User: The target is transcription elongation factor GreB from Desulfallaceae; the sequence may be one domain of it. The binder is a 94-residue minibinder.
Target: MQERVELTKQTYENLIAGLVQVEEVKEDLLKDFFPDEIKERNKMMQTIENYISCVSQLAQNIKISETADNKLPMVLIGSEVDLEDLDYNETTKLRIMLPGEDMDIDDASCLSPIGTSLLLKKVGEEIAVQTPGGVCRYRVNAISLPYY
Starting binder: MPRSLQRFFLKLLALAREAVRGLPELEEAIDRLEEIARDESLTLSQKFRAFSAEWARFMAIHARNRDEISRDGRRIIRRVDRSVQFNLPPLPPQ

A model of the two together, with the target as the first chain:
């Protein structure tokens, strides 16, 4: 199996638009989230810059096909992620998004501990996330980018 | 807590409040959580710690009173709890 990703034209354009949006808002967004925590702000900026770099590289290798299944090789901002909770043997579905949008109960901010941990993860990868309730462990079972 | 996450957490607390309607101890805990979410005098770190402590207290009260809450209400609280845990910002490293 090759690394080549196939997307429909619409999904590719949505990917690019999302990448541009992240690039446009990143500085203001991080100042809002870490107004006085300069070290944490800079660390998160490095995370966001790495995300932009990896997704830009992915975008350069995408093949456009009208019959594409729109499967992505890794979690992006905007992805819907199927997670297995390894501690309680439960499954859950989570959408990763920019904070401050009209978020619902099953959404997670890309700047939250779980959102940050999930960015760029592949199906089958496991994460351990420090939360106020303790360390939580998840496995990425499936990734999709909702059709816009 | 950034203003955008403030609105999100207040939406979650509204759902939790509806699930525990008629149970004064739980409703009072939601009141305290809403006050923390709105308190502009706290730093993000201070809000995170205070909100986390009050949410843990809410969940302890919820566990003690689970038989007085409907099955649907308990399911809503579990979903809200997961969403709260997912969206708390990371703490600064020690």
């Amino acid at each position: 199996m090759q690394e080549r990703v196939e997307l429909t034209k619409q999904t590719y354009e949505n990917l690019i638009a999302g990448l541009v949006q992240v690039e446009e808002v990143k500085e203001d967004l991080l100042k809002d989230f870490f107004p006085d925590e300069i070290k944490e702000r800079n660390k998160m900026m490095q995370t966001i810059e790495n995300y932009i770099s990896c997704v830009s590289q992915l975008a350069q290798n995408i093949k456009i096909s009208e019959t594409a299944d729109n499967k992505l090789p890794m979690v992006l901002i905007g992805s819907e992620v199927d997670l297995e909770d390894l501690d309680y043997n439960e499954t859950t579905k989570l959408r990763i998004m920019l904070p401050g949008e009209d978020m619902d109960i099953d959404d997670a901010s890309c700047l939250s501990p779980i959102g940050t941990s999930l960015l760029l993860k592949k199906v089958g990868e496991e994460i351990a996330v420090q939360t106020p309730g303790g360390v939580c462990r998840y496995r990425v079972n499936a990734i999709s980018l909702p059709y816009y | 807590m950034p203003r955008s996450l403030q609105r999100f957490f207040l939406k979650l607390l509204a759902l939790a409040r509806e699930a525990v309607r008629g149970l004064p101890e739980l409703e009072e805990a939601i009141d305290r959580l809403e006050e923390i979410a709105r308190d502009e005098s706290l730093t993000l770190s201070q809000k995170f710690r205070a909100f986390s402590a009050e949410w843990a207290r809410f969940m302890a009260i919820h566990a003690r009173n689970r038989d007085e809450i409907s099955r649907d209400g308990r399911r809503i609280i579990r979903r809200v709890d997961r969403s709260v845990q997912f969206n708390l910002p990371p703490l600064p490293p020690q």
All structures and outcomes here are computed, not measured: each verdict on binding is a prediction drawn from a modelled interface. The first variant is p.Gln85Asn, in the binder's helix 4. What does Gln85 do, and what does the mutation change?

Reply: In the starting design, which is the first baseline, the Gln85 side chain hydrogen-bonds to the backbone of the target's Gly133. The variant is predicted to bind about as well as the baseline, which stays as it is. Asn85 keeps the bond to Gly133 and adds contact and a hydrogen bond with the target's Thr131. Both side chains end in the same polar amide, which probably explains why so little changes.

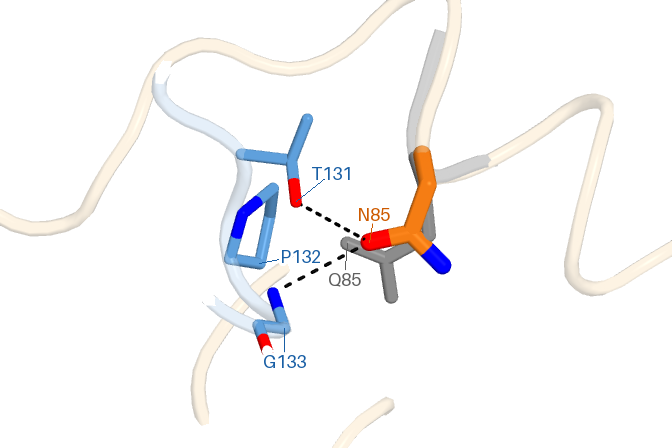
Close-up of p.Gln85Asn, with the old side chain in gray, the new one in orange and the target's Thr131, Pro132 and Gly133 in blue. In every panel, a dashed line is a polar contact in that particular model; the discussion ignores those that don't recur across predictions.

User: Next is p.Leu12Ser/p.Pro90Lys, one mutation in helix 1 and one in the loop after helix 4. What were those residues touching?

Reply: Leu12 rests against the target's Ile105, and Pro90 against its Pro113. Both are greasy contacts. The double variant is predicted to bind worse, so the baseline is kept. Ser12 only grazes Ile105, and Lys90 makes slight contact with Pro113 and Gln130. A likely reason is that polar or charged groups replace nonpolar ones beside nonpolar target residues. The two mutations came together, so neither can be blamed alone.

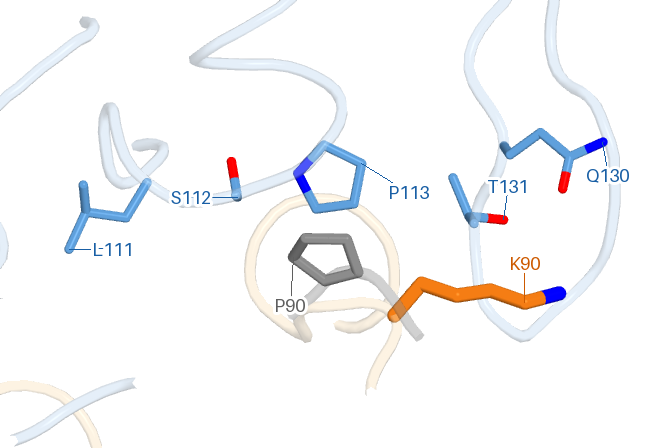
Close-up of p.Pro90Lys beside the target's Leu111, Ser112, Pro113, Gln130 and Thr131.

User: What about p.Ser45Asn, in helix 3?

Reply: Ser45 has only a marginal contact with the target's Glu37. By the model, the variant is neither more nor less likely to bind, and the baseline stands. Asn45 does reach Glu37, touching it and forming a hydrogen bond, while the binder's Pro2 loses its contact with the target's Phe33. The gain and the loss may offset each other.

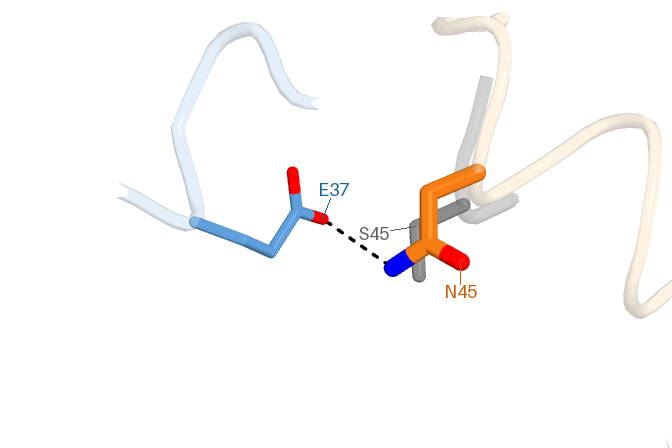
Close-up of p.Ser45Asn near the target's Glu37, with the old binder laid onto the new pose.

User: Now p.Phe8Met, in helix 1. Phe8 is aromatic and Met is flexible, but both are nonpolar. What happens?

Reply: Phe8 lies against the target's Met103 and Asp104. The variant is expected to be a weaker binder, and the baseline doesn't change. Met8 touches the same two residues, so the listed contacts don't explain the drop. The clearest difference is the lost aromatic ring, which may matter here, but that is only an inference.

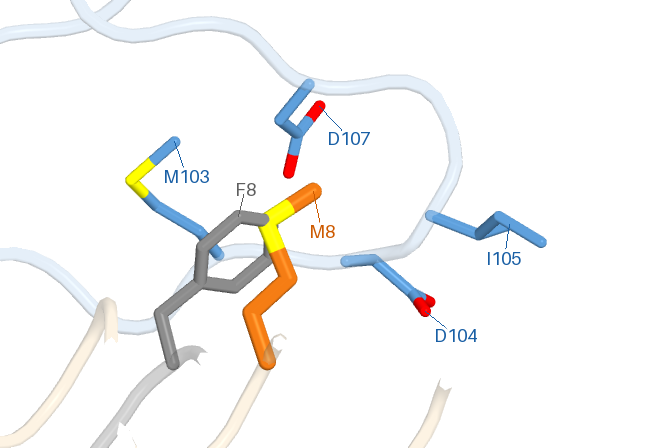
Close-up of p.Phe8Met with the target's Met103, Asp104, Ile105 and Asp107.

User: Then p.Phe86Tyr in helix 4, which adds a hydroxyl to an aromatic ring.

Reply: Phe86 sits among the target's Leu94, Ile114 and Tyr138, and its backbone hydrogen-bonds to the target's Ser112. The predicted binding is essentially unchanged, so the baseline carries on. Tyr86 keeps Leu94, Ile114 and the backbone bond but loses Tyr138. Elsewhere, the binder's Arg3 and Ser4 gain hydrogen bonds to the target's Asp32. The ring is largely preserved, which fits a neutral result.

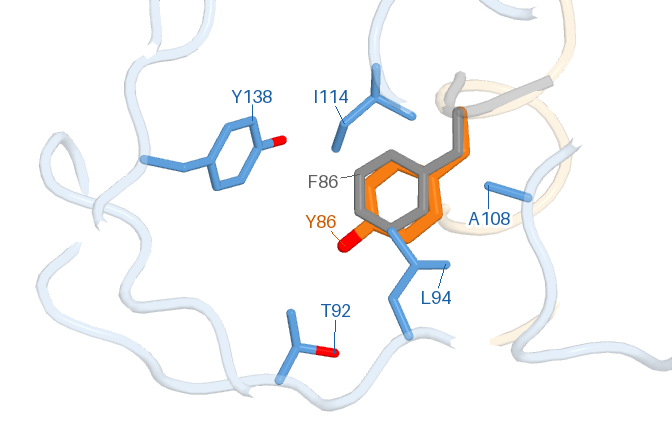
Close-up of p.Phe86Tyr with the target's Thr92, Leu94, Ala108, Ile114 and Tyr138.

User: p.Pro2Phe puts a large aromatic residue in the loop before helix 1. Does it find a partner?

Reply: Pro2 touches the target's Phe33. The variant is predicted to bind about equally well, and the baseline remains. Phe2 lies against the target's Asp32 instead of Phe33. An acidic residue offers a nonpolar ring little, which may be why the added bulk brings no gain.

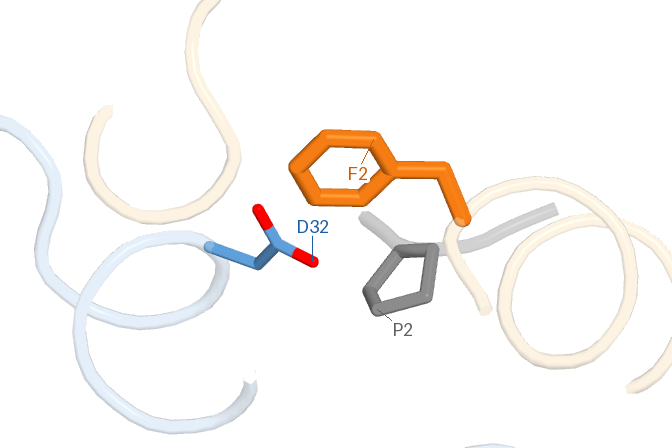
Close-up of p.Pro2Phe near the target's Asp32, with the old binder laid onto the new pose.

User: The next variant is p.Arg82Met, in helix 4. It removes a positive charge.

Reply: In this baseline, Arg82 lies against the target's Thr92 and has no salt bridge. The model sees no real difference in binding, so the mutation isn't carried forward. Met82 covers Thr92 just as Arg82 did. With no charge pairing to lose, a nonpolar chain of similar length may do the same job.

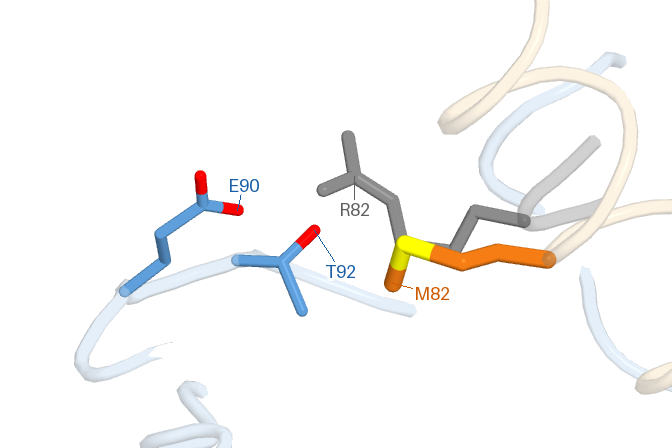
Close-up of p.Arg82Met with the target's Glu90 and Thr92.

User: And p.Arg79Lys, also in helix 4, where the charge is kept but the side chain changes?

Reply: Arg79 touches the target's Ile105 and forms a salt bridge with its Asp106. The variant comes out level with the baseline, which is retained. Lys79 only brushes Ile105, and the salt bridge is no longer seen. Perhaps a positive charge near Asp106 is enough to hold the prediction steady, though the contacts alone would have suggested a loss.

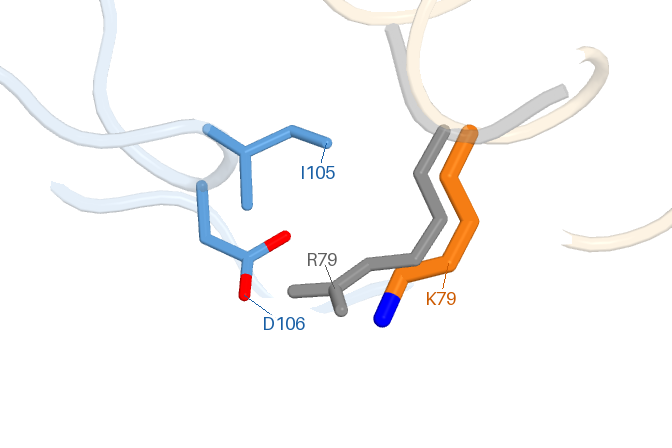
Close-up of p.Arg79Lys with the target's Ile105 and Asp106.

User: Back to position 85, this time with p.Gln85Tyr. What does a large aromatic residue do there?

Reply: It replaces the Gln85 side chain that hydrogen-bonds to the backbone of the target's Gly133. Predicted binding holds level, and the baseline is unchanged. Tyr85 gives up Gly133 but touches the target's Thr131 and Cys136 and hydrogen-bonds to its Tyr138. Meanwhile the binder's Arg78 loses its salt bridge with the target's Glu90. New contacts seem to balance lost ones.

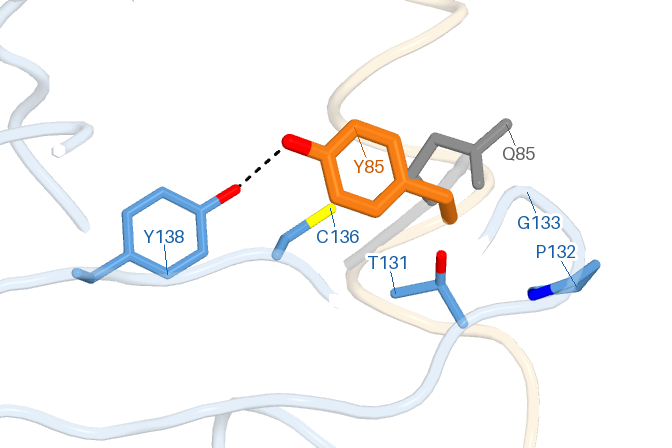
Close-up of p.Gln85Tyr with the target's Thr131, Pro132, Gly133, Cys136 and Tyr138.

User: Now a pair, p.Ser4Tyr/p.Phe86Ala. One mutation adds an aromatic ring in helix 1, and the other removes one in helix 4. What is at stake?

Reply: The Ser4 side chain hydrogen-bonds to the backbone of the target's Gly100. Phe86 fills the space by Leu94, Ile114 and Tyr138, with its backbone bonded to Ser112. The double variant is predicted to bind better and becomes the new baseline, carrying both mutations.

Tyr4 now covers the target's Pro99, Gly100 and Glu101. Ala86 lies against Ala108, and its backbone bonds to both Ser109 and Ser112. The whole pose shifts, bringing the binder's Phe48 onto the target's Phe33 and pairing the binder's Arg49 with Glu37. The broader surface of Tyr4 may help, but the contacts can't divide the credit between the two mutations.

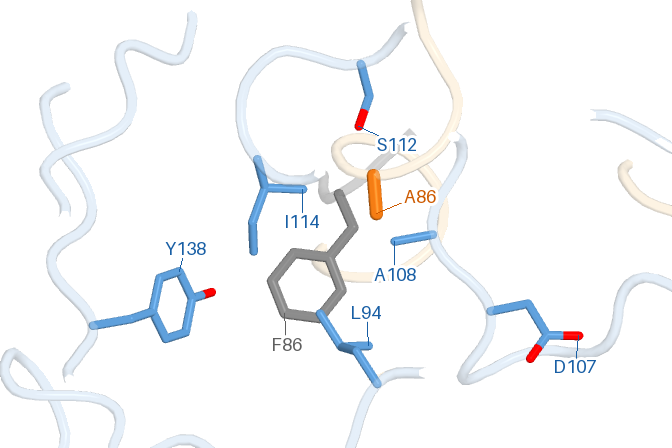
Close-up of p.Phe86Ala with the target's Leu94, Asp107, Ala108, Ser112, Ile114 and Tyr138.

User: On that baseline, p.Ser83Tyr puts another large ring in helix 4. What was Ser83 doing?

Reply: Its small side chain touches the target's Ile105 and hydrogen-bonds to that residue's backbone. The variant is far less likely to bind, by the model, so the baseline keeps Ser83. Tyr83 still touches Ile105, but the hydrogen bond is gone. The binder's Phe8 also loses Met103, and its Arg49 loses the salt bridge with Glu37. Tyr is probably too bulky for a place where Ser fits closely.

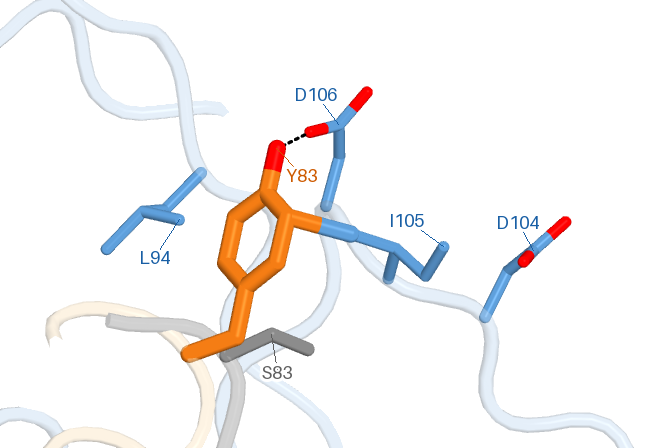
Close-up of p.Ser83Tyr with the target's Leu94, Asp104, Ile105 and Asp106.

User: Next comes p.Leu12Asn/p.Leu91Thr, in helix 1 and the C-terminal loop. Both swap Leu for something more polar.

Reply: Leu12 rests on the target's Ile105, and Leu91 on its Phe34 and Glu37. The pair is predicted to diminish binding, and the baseline stays put. Asn12 has only a faint contact with Ile105, while Thr91 has no steady contact with the target. The binder's Leu44 also loses Phe33. Losing nonpolar surface is a reasonable explanation, but this variant can't show which mutation costs more.

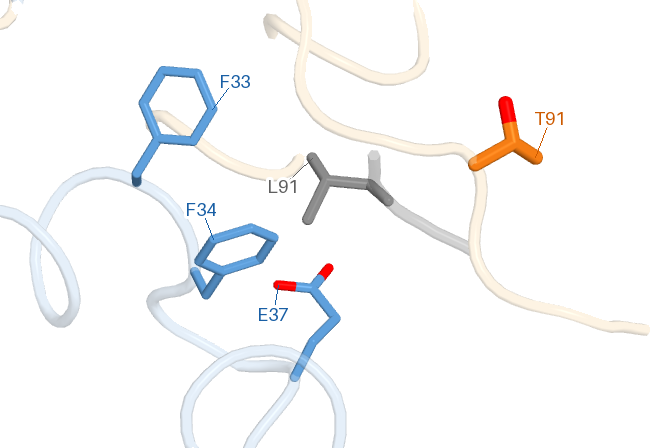
Close-up of p.Leu91Thr with the target's Phe33, Phe34 and Glu37.

User: How does p.Ser45Ala/p.Arg79Ala fare? Position 45 is in helix 3 and position 79 in helix 4.

Reply: Ser45 now lies against the target's Pro35, while Arg79 touches Ile105 and forms a salt bridge with Asp106. The variant is expected to be a weaker binder than the baseline, which is kept. Ala45 still touches Pro35, but Ala79 hardly reaches Ile105 and has no charge to offer Asp106. The contacts point towards position 79 as the source of the loss, although the pair doesn't prove it.

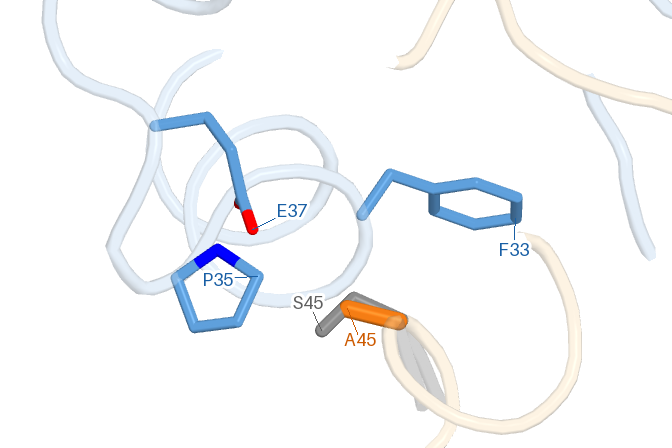
Close-up of p.Ser45Ala with the target's Phe33, Pro35 and Glu37.

User: What does p.Pro89Ile do, in the loop after helix 4?

Reply: Pro89 sits against two aromatic target residues, Phe33 and Phe34. With Ile there, the variant is more likely to bind, by the model, and it becomes the new baseline. Ile89 keeps both Phe contacts and adds the target's Leu111. The binder's Arg82 also gains a salt bridge with Glu90, although Arg49 loses its own with Glu37. The larger nonpolar side chain probably suits this greasy patch.

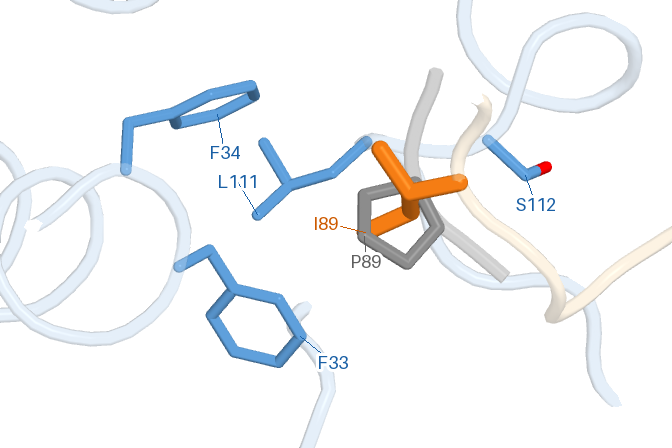
Close-up of p.Pro89Ile with the target's Phe33, Phe34, Leu111 and Ser112.

User: With Ile89 in place, consider p.Arg78His in helix 4.

Reply: Arg78 lies against the target's Tyr88 and forms a salt bridge with its Glu90. The variant is predicted to bind no better and no worse, so Arg78 stays in the baseline. His78 still touches Tyr88 and trades the salt bridge for a hydrogen bond to Glu90. Keeping a polar link to that acidic residue may be enough.

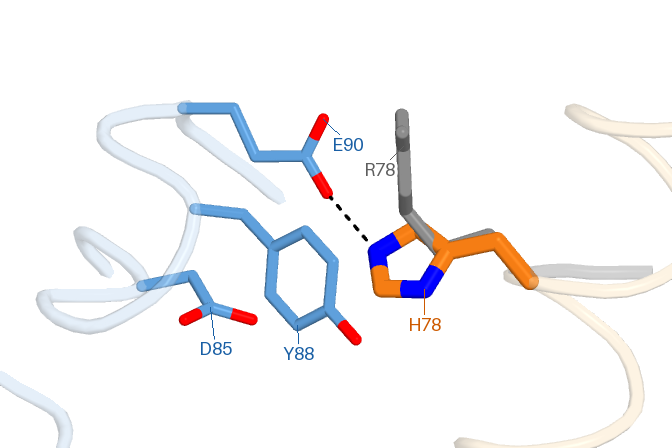
Close-up of p.Arg78His with the target's Asp85, Tyr88 and Glu90.

User: p.Leu91Ala trims the loop residue at position 91. Does that matter on its own?

Reply: In the current baseline, Leu91 touches only the target's Phe34. The model puts the variant on a par with the baseline, which keeps Leu91. Ala91 has no steady contact with the target, but the binder's Tyr4 gains one with Phe33. That new contact may make up for the small one lost.

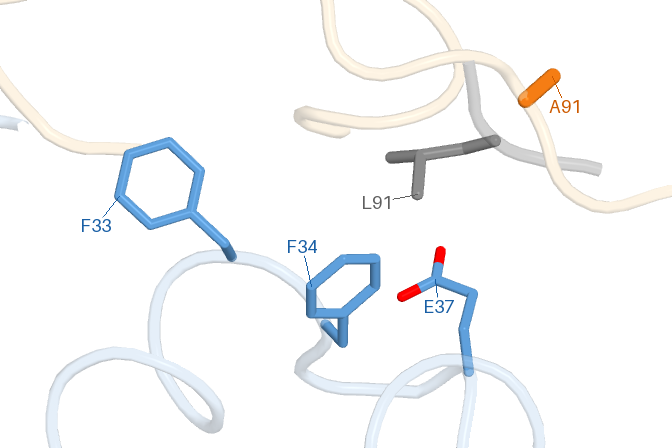
Close-up of p.Leu91Ala with the target's Phe33, Phe34 and Glu37.

User: And p.Leu91Tyr, which goes the other way in size at the same position?

Reply: The starting point is the same: Leu91 against the target's Phe34. This variant is predicted to boost binding and becomes the new baseline. Tyr91 touches Phe33, Phe34 and Glu37, and its side chain hydrogen-bonds to the backbone of Phe33. The binder's Phe48 loses its contact with Phe33. An aromatic ring with a polar hydroxyl likely suits a site that offers both rings and a backbone partner.

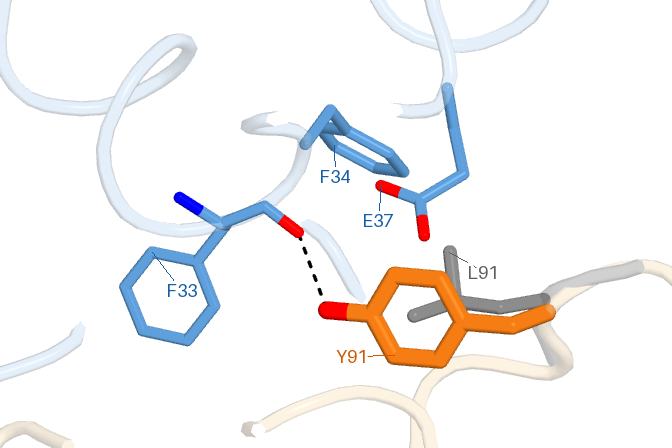
Close-up of p.Leu91Tyr with the target's Phe33, Phe34 and Glu37.

User: Then p.Arg7Ser/p.Leu88Met, in helix 1 and the loop after helix 4. What do they alter?

Reply: The Arg7 side chain forms a salt bridge with the target's Glu101 and hydrogen-bonds to that residue's backbone. Leu88 only skims Ser112 and Pro113. The double variant is predicted to bind about the same, and the baseline is retained. Ser7 has no steady contact with the target, while Met88 settles against Pro132. The new nonpolar contact may offset the lost charge pairing, but the two effects can't be separated.

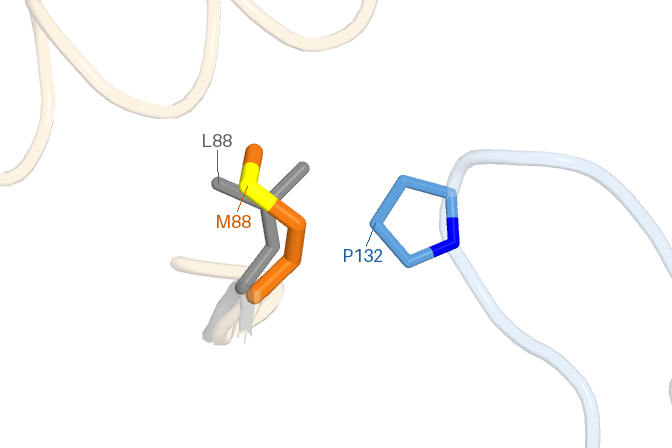
Close-up of p.Leu88Met with the target's Pro132.

User: Which design is the overall best, and how does it compare with the start?

Reply: It is the baseline after p.Leu91Tyr. It carries p.Ser4Tyr/p.Phe86Ala/p.Pro89Ile/p.Leu91Tyr and is predicted to bind far better than the starting design.
Final binder: MPRYLQRFFLKLLALAREAVRGLPELEEAIDRLEEIARDESLTLSQKFRAFSAEWARFMAIHARNRDEISRDGRRIIRRVDRSVQANLIPYPPQ

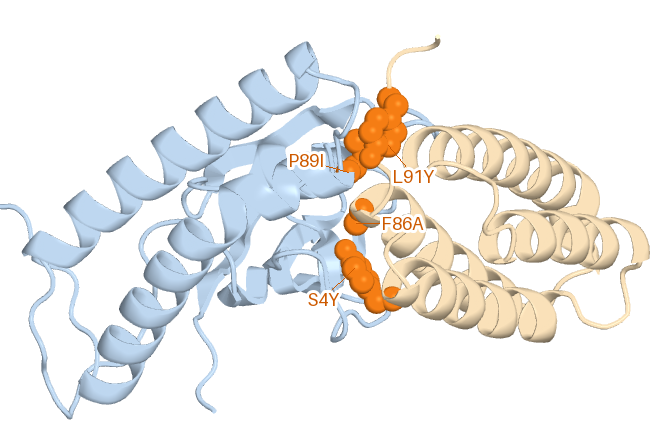
The whole final complex, with the target in pale blue, the binder in pale orange and the side chains that differ from the start as orange spheres.

User: What does this target want from a binder?

Reply: The predictions favor three kinds of contact.

The first is nonpolar and aromatic cover for the target's Phe33 and Phe34. In the final model, Leu44, Ile89 and Tyr91 of the binder all reach this patch, and Tyr4 extends from it to Pro99, Gly100 and Glu101. Ile at 89 and Tyr at 91 each helped as single mutations. Ala at 91 was neutral, so the gain there comes from adding the right side chain, not from a strict need for Leu. Tyr4 arrived together with Ala86, so its own share is unknown.

The second is a close fit around Ile105. Position 12 favors a nonpolar side chain: both polar replacements came in pairs that lost, although the partner mutations may have contributed. Position 83 favors a small residue that can hydrogen-bond, and Tyr there gave the steepest predicted loss. Nearby, Phe8 is preferred over Met against Met103 and Asp104.

The third is positive charge facing the target's acidic residues. In the final model, Arg7 pairs with Glu101, Lys11 with Asp104, Arg78 and Arg82 with Glu90, and Arg79 with Asp106. Not every pairing is essential. Lys at 79 and His at 78 were tolerated, as was Met at 82 before Arg82 had formed its salt bridge. Losing Arg7 was also neutral, though alongside Met88. Ala at 79 appeared only in a losing pair, so removing the charge there looks risky.

Helix 4 also holds on through hydrogen bonds: Gln85 to Thr131 and Gly133, Ala86 to Ser109 and Ser112, and Asn87 to Asp107 and Ser109. Position 85 is forgiving, since Asn and Tyr both held level.

What to avoid, then, is bulk at 83, polar residues at 12, and giving up the aromatic ring at 8. Lys at 90, beside Pro113, is also doubtful, but it was tried only together with Ser12.